# Swapping side chains on a nanobody against a UPF0102 protein

The target is UPF0102 protein SAMN05660429_00058, from Pseudomonadota: MKRETGKLAEQKAEYYLKSKGLNAITQNFLCKLGEIDLIMSELNTLVFVEVKYRKSTLFGGAISAVSAQKIDKIKRSALIYMQQQSINAYNTACRFDVVALSGDVNHPKIEWIKNAF

The starting binder is a nanobody (VHH): QVQLVESGGGLVQAGGSLRLSCAASGSISGLKDMGWYRQAPGKQRELVAVISSSGFIFYADSVEGRSTISSDNAKNTVYLQLSSLKPEDTAVYYCNAALYPDSNGNIFQDYWGQGTQVTVSS

In silico complex, binder last:
């Protein structure tokens, strides 16, 4: 049940970002050092996306920042992704975004934080 | 390989309706979603609507309330019903299918139709 809701939240985040002009590259990239929820592109920039979901909005709306430990794992995983895909390391721009969803997963409030870390 | 065959475009007056169809054939195992995009002259292609293989539906804000996406899984066909059409809806509409990566890949596989013109006159 929670795993299914998390999948729906990630799917909603992907489609939301696509509606904002981003292209979807892949999802749920897993490597030894960590995982990345979504990998997107905006023009020539790789966008690594962390998706956060909260079911309840009763305790205030602000979604916490991603922890320093999680940030390190995401950044290290992004490097592994680029290496595995033979992406040009000399001149490839990238950034790390957060998409925070809250409330009913079918009709969530969505907050997109560009360059979140 | 996946082939997408689109139909249903044309010329329509503002306030009118059109139904677009997209039939998918070929190797569609691992289908993630199908959807519709549109591109007006001089603009980037933009998402209109998407339906996932599990039936999850998303509409872009520009067409919400004026469009309905649906699928006929027996025919591997996706439909887009457009209503209350405006001149701003004039564009080439492209069908898209995305497949999950196979065991050797990490990238979604995107397939596109040839596009069908929708022209809305005032």
């Amino acid at each position: 049940m929670k795993r299914e809701t998390g999948k729906l939240a990630e799917q909603k985040a992907e489609y939301y970002l696509k509606s904002k002009g981003l292209n979807a590259i892949t999802q749920n990239f897993l490597c030894k050092l960590g995982e990345i929820d979504l990998i997107m592109s905006e023009l020539n920039t790789l966008v690594f996306v962390e998706v956060k979901y909260r079911k309840s909005t009763l305790f205030g709306g602000a979604i916490s920042a991603v922890s320093a430990q999680k940030i390190d794992k995401i950044k290290r995983s992004a490097l592994i992704y680029m290496q595995q895909q033979s992406i040009n390391a000399y001149n490839t721009a990238c950034r790390f975004d957060v998409v925070a969803l809250s409330g009913d997963v079918n009709h969530p409030k969505i907050e997109w934080i560009k360059n979140a870390f | 390989q996946v082939q997408l065959v689109e139909s249903g475009g044309g010329l329509v007056q503002a306030g009118g309706s059109l139904r677009l169809s997209c039939a998918a054939s070929g190797s569609i195992s691992g289908l993630k979603d199908m959807g519709w995009y549109r591109q007006a002259p001089g603009k980037q292609r933009e998402l209109v609507a998407v339906i996932s293989s599990s039936g999850f539906i998303f509409y872009a804000d520009s067409v919400e309330g004026r469009s309905t996406i649906s699928s006929d899984n027996a025919k591997n066909t996706v439909y887009l019903q457009l209503s209350s059409l405006k001149p701003e809806d004039t564009a080439v509409y492209y069908c898209n299918a995305a497949l999950y990566p196979d065991s050797n890949g990490n990238i979604f596989q995107d397939y596109w139709g040839q596009g069908t013109q929708v022209t809305v006159s005032s």

The site has two main parts. A target helix carrying K12, E14, Y15, Y16, K18 and S19 faces the binder's CDR1, CDR2 and framework, while a target strand around A24 to Q27 meets CDR3. Numbering runs sequentially along each chain and follows no antibody scheme.

All structures and binding effects here are model predictions, and experiments might show otherwise. Each variant is made from, and compared with, the best design so far, called the incumbent.

## 1. F58→R

Binder F58, in CDR2, lies against target K12, Y15, Y16 and S19. With arginine there, the variant is far inferior by the score. No reliable pose emerges, plausibly because a flexible, charged chain cannot replace a flat ring beside the two tyrosines.

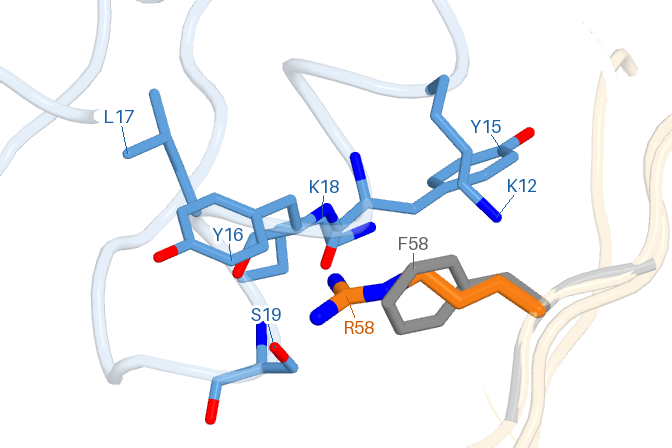
F58→R overlaid on the earlier pose near target K12 and Y15 to S19, with the old side chain gray, the new orange and the target blue. The close-ups each come from a single predicted structure, whose polar contacts are dashed; the text follows the consensus of the predictions, so the two can differ.

## 2. F58→W

Tryptophan puts a larger ring against the same four helix residues. By the score, this variant is inferior. W58 keeps target Y15 and S19 but loses K12 and Y16, and binder Y37 loses its hydrogen bond to target K18. The extra bulk may shift how the binder sits.

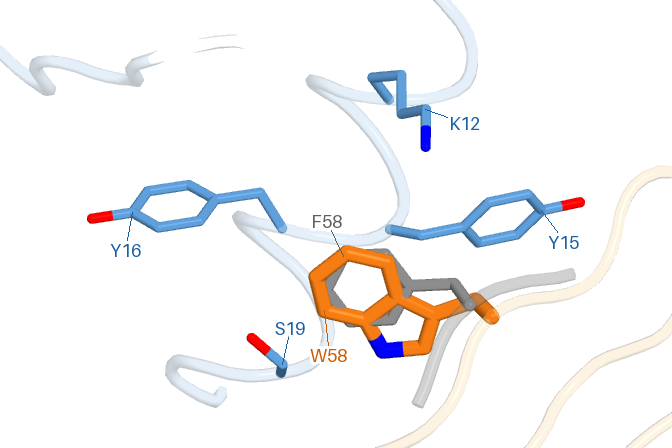
F58→W beside target K12, Y15, Y16 and S19.

## 3. F108→L

Binder F108, in CDR3, covers target A24 to Q27 and forms a backbone hydrogen bond with I25. Leucine proves inferior by the score. It retains that bond but rests against only A24 and I25, suggesting that the ring's reach along the strand matters.

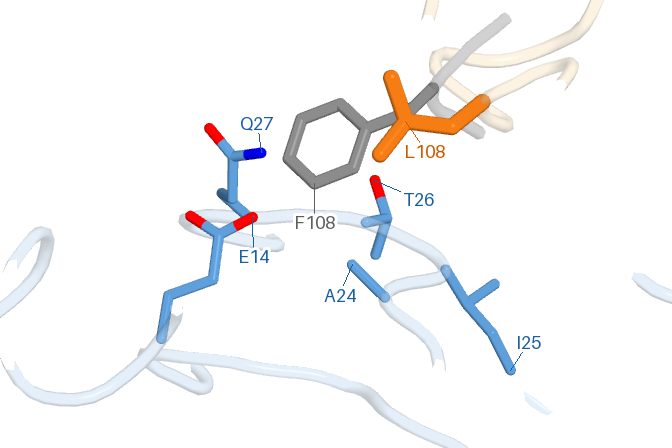
F108→L beside target E14 and A24 to Q27.

## 4. N106→G

Binder N106, in CDR3, hydrogen-bonds to target T26 through its backbone. The glycine variant is superior by the score and becomes the incumbent.

The T26 bond survives, and the neighbors make new contacts. Binder N104 meets target F29 and hydrogen-bonds to the backbone of target L30, while the backbone of binder G105 bonds to target Q85. Binder I107 leaves target I25. Glycine allows backbone angles that other residues disfavor, which probably lets the loop settle into this arrangement.

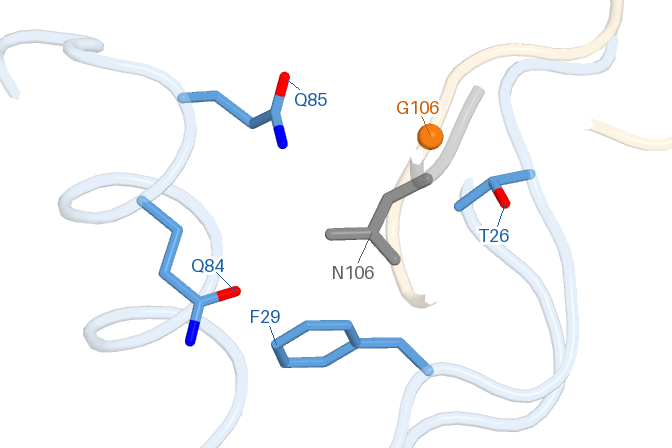
N106→G with target T26, F29, Q84 and Q85.

## 5. G106→S

Serine adds a small side chain to binder G106, whose backbone bonds to target T26. The result is inferior by the score. S106 only grazes target T26, Q27 and N28, and the loop's contacts with F29, L30 and Q85 vanish. Despite new bonds elsewhere, the loop seems to need glycine's freedom.

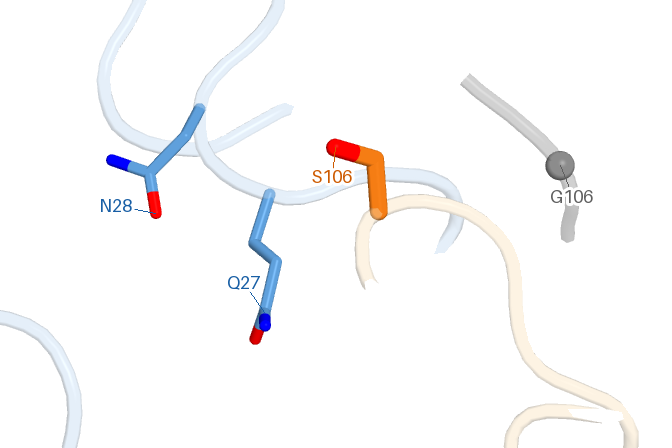
G106→S near target Q27 and N28, with the old binder overlaid on the new pose.

## 6. F58→S

This swap removes the binder ring that touches target K12, Y15, Y16 and S19. The variant is far inferior by the score and cannot be placed with confidence. Serine is probably too small and polar to cover this patch.

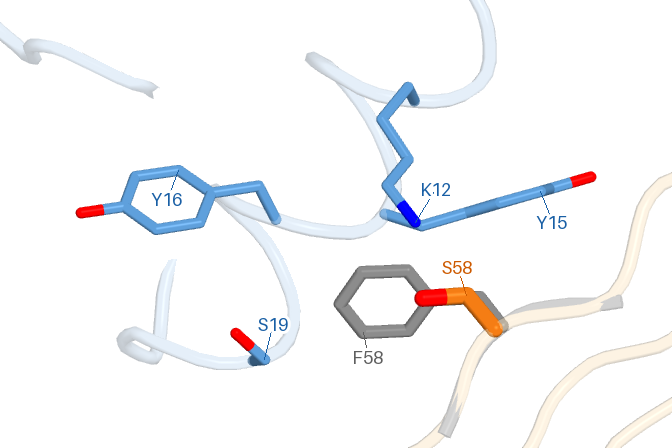
F58→S overlaid on the earlier pose, with target K12, Y15, Y16 and S19.

## 7. F58→Y

Tyrosine keeps binder F58's helix-facing ring and adds a hydroxyl. By the score it is far inferior, and no dependable pose results. The hydroxyl may lack room or a bonding partner, though there are no contacts to confirm this.

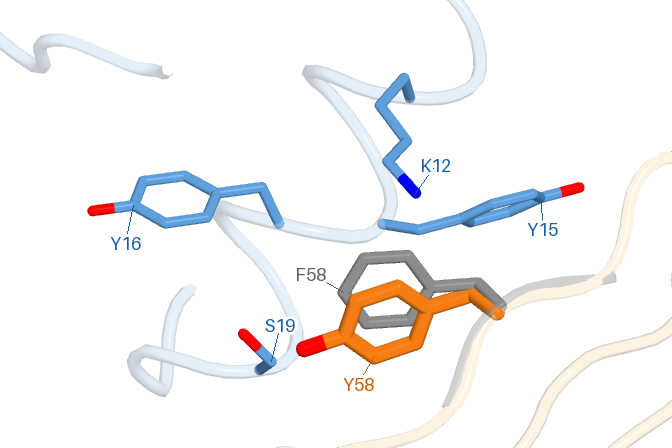
F58→Y overlaid on the earlier pose, with target K12, Y15, Y16 and S19.

## 8. F56→L

In the incumbent, binder F56 of CDR2 touches target L8, Q11, K12 and Y15. Leucine is superior by the score, so the new incumbent carries both L56 and G106.

L56 gives up Y15 but keeps the other three. The backbone of binder I57 gains a hydrogen bond to target K12, and binder N104 now also rests against target L30. A smaller hydrophobic side chain may let CDR2 fit the helix more closely.

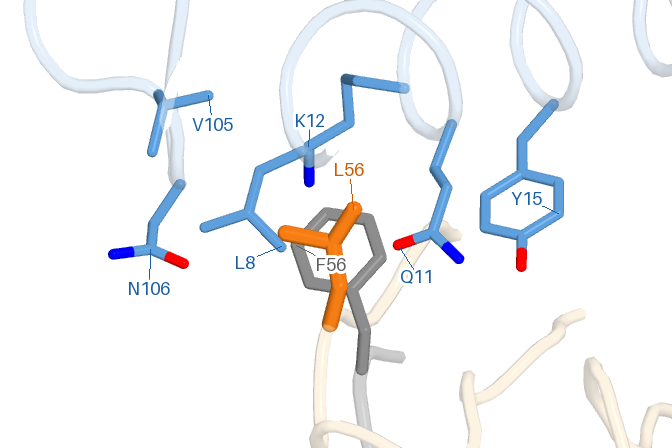
F56→L with target L8, Q11, K12, Y15, V105 and N106.

## 9. D33→H

Binder D33, in CDR1, touches and hydrogen-bonds to target Y15, but sits near the similarly charged target E14. Histidine is far inferior by the score, leaving the pose uncertain. Aspartate's fit with Y15 likely outweighs any repulsion from E14.

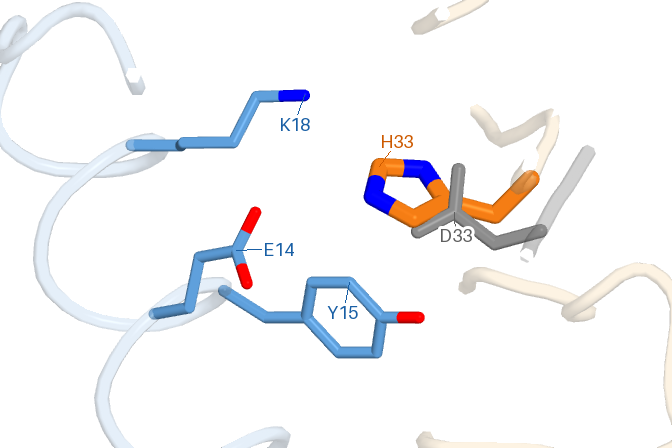
D33→H with target E14, Y15 and K18.

## 10. F58→S

Serine is now tried alongside L56, where binder F58 contacts target Y15, Y16 and S19. Again the variant is far inferior by the score, with no trustworthy pose. The change at 56 apparently leaves the need for this ring intact.

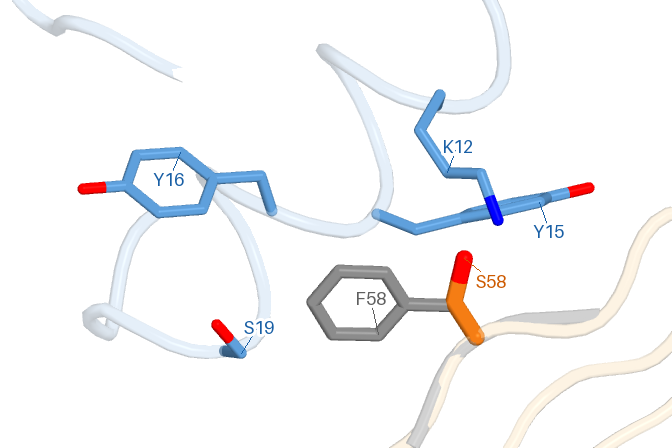
F58→S overlaid on the earlier pose, near target K12, Y15, Y16 and S19.

## 11. D33→W

A large aromatic group replaces the binder aspartate that bonds to target Y15. This variant is far inferior by the score and finds no convincing placement. Losing the carboxylate, crowding the helix, or both could be responsible.

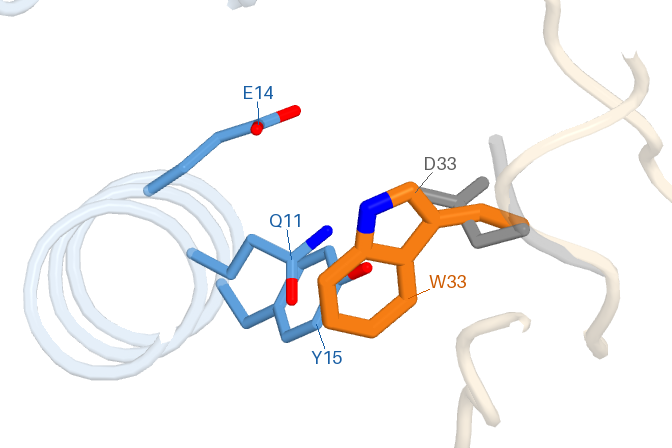
D33→W overlaid on the earlier pose, with target Q11, E14 and Y15.

## 12. F108→L

Binder F108 still spans target A24 to Q27 when leucine is tried with L56 and G106 present. This time the swap is far inferior by the score. L108 keeps A24 and I25, including the backbone bond, but binder N104 loses target L30 and binder G105 loses target Q85. The ring may also brace the rearranged loop.

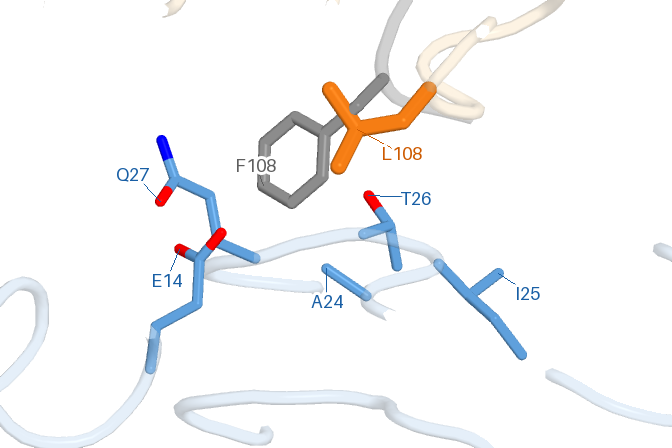
F108→L near target E14 and A24 to Q27.

## 13. F58→L

Leucine offers a nonaromatic hydrophobic group where binder F58 meets target Y15, Y16 and S19. The outcome is far inferior by the score, with no reliable pose. Hydrophobicity alone appears insufficient, so the swap that suits position 56 does not transfer.

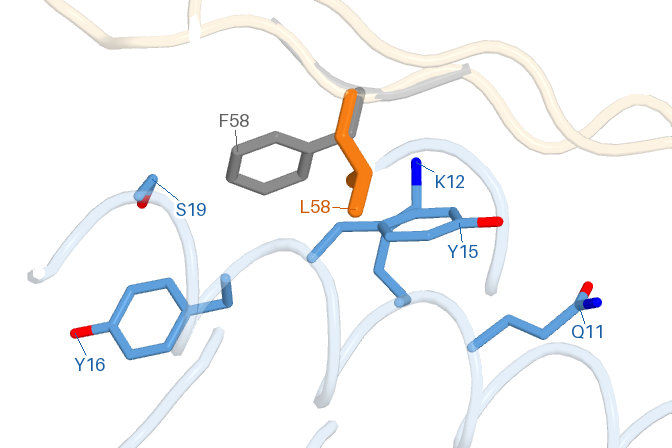
F58→L overlaid on the earlier pose, with target Q11, K12, Y15, Y16 and S19.

## 14. K32→S

Binder K32, in CDR1, forms a salt bridge with target E14 while lying near the positive target K18. By the score, serine is far inferior. It makes no lasting target contact, and binder G105 loses target Q85. New framework contacts from binder Q44 and E46 apparently cannot make up for these losses.

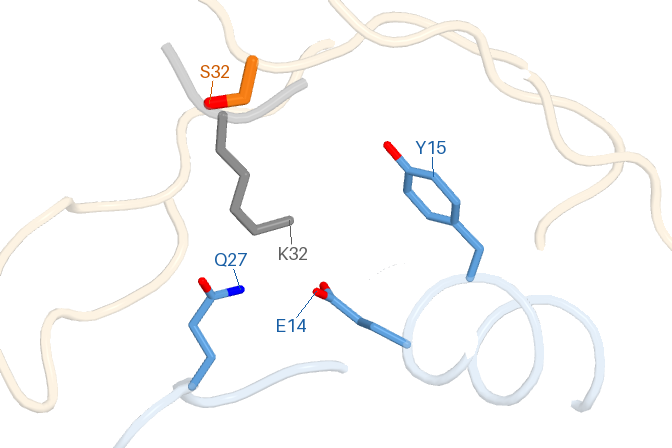
K32→S with target E14, Y15 and Q27.

## 15. F58→W

Tryptophan is tried in the current incumbent, replacing the binder ring against target Y15, Y16 and S19. It is inferior by the score. W58 keeps all three and adds target K12 and I110, so the contacts do not explain the result.

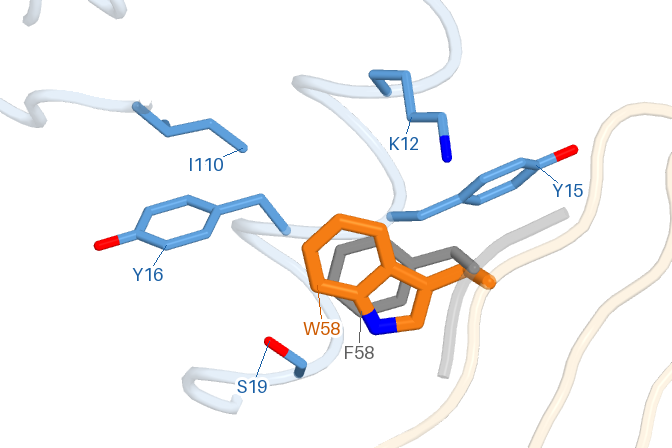
F58→W with target K12, Y15, Y16, S19 and I110.

## 16. G105→N

Binder G105, in CDR3, bonds through its backbone to target Q85. Asparagine gives a variant that is inferior by the score. N105 merely brushes target T26, binder N104 loses target L30, and binder G106 loses its bond to T26. A side chain here probably distorts the turn.

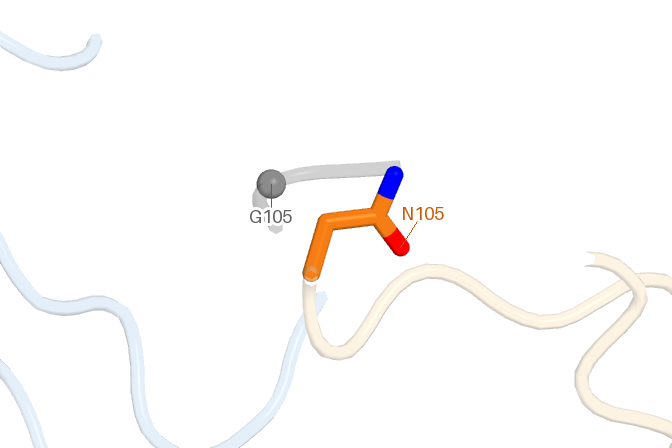
G105→N with the old binder overlaid on the new pose and no target residue close enough to draw.

## 17. G105→P

Proline stiffens the binder backbone where G105 bonds to target Q85. This too is inferior by the score. P105 only skims target Q27, binder N104 loses target L30, and binder F108 loses its backbone bond with target I25. Proline's restricted angles and missing amide hydrogen likely suit this turn poorly.

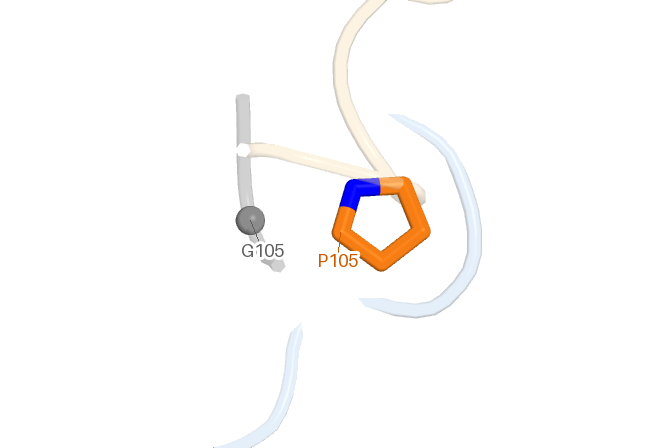
G105→P with the old binder overlaid on the new pose and no target residue within drawing range.

## 18. D33→E

Glutamate keeps the charge of binder D33, the partner of target Y15, but extends it by one carbon. The variant is far inferior by the score. E33 still touches Y15 and gains a salt bridge with target K18, yet the hydrogen bond to Y15 disappears, as does the one from binder Y37 to K18. Precise reach seems to matter more than charge alone.

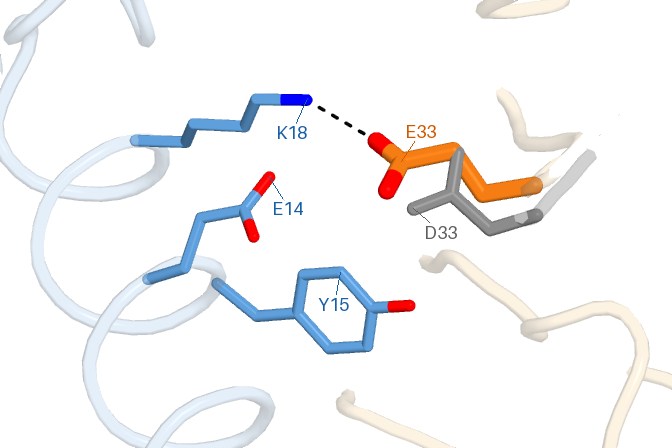
D33→E with target E14, Y15 and K18.

## 19. L56→E

Binder L56 nestles against target L8, Q11 and K12. With glutamate, the variant is far inferior by the score and has no credible pose. Although K12 is positive, this spot probably favors nonpolar contact with L8 and the carbon stems of Q11 and K12.

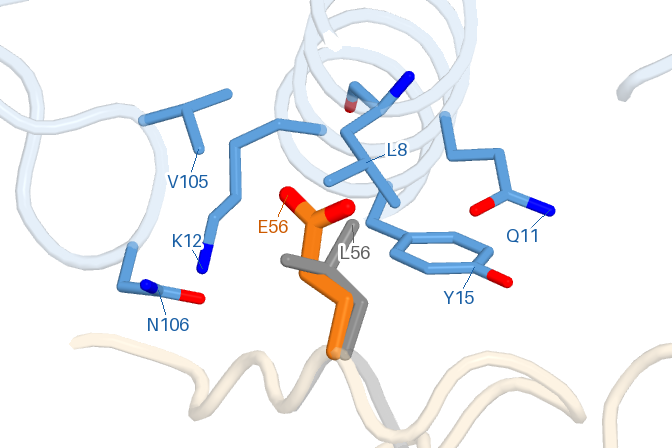
L56→E overlaid on the earlier pose, with target L8, Q11, K12, Y15, V105 and N106.

## The resulting design

The best design carries F56→L and N106→G: QVQLVESGGGLVQAGGSLRLSCAASGSISGLKDMGWYRQAPGKQRELVAVISSSGLIFYADSVEGRSTISSDNAKNTVYLQLSSLKPEDTAVYYCNAALYPDSNGGIFQDYWGQGTQVTVSS

It is far superior to the start by the score, and its interface is predicted with confidence.

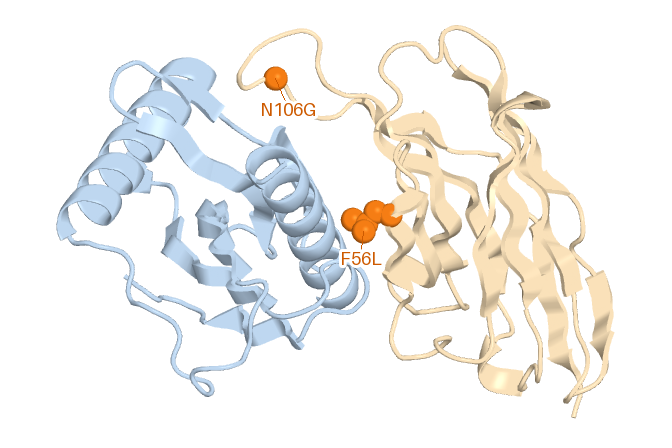
The final complex, with the target pale blue, the binder pale orange and the changed side chains as orange spheres.

## What this target wants from a binder

Along the target helix, the predictions favor phenylalanine at binder position 58, against target Y15, Y16 and S19, and a compact hydrophobic leucine at binder position 56. They also favor binder K32 for its salt bridge to target E14, and the short acid D33 for its hydrogen bond to target Y15, even though each sits near a like charge.

Along the target strand, they favor binder F108, whose ring covers target A24 to Q27 while its backbone pairs with I25. Glycines at binder positions 105 and 106 appear to let CDR3 reach target F29, L30 and Q85 while holding T26.

The predictions argue against charge at binder positions 56 and 58, even close substitutes for D33, F58 or F108, and side chains on either glycine. Extra contacts alone do not make a design better.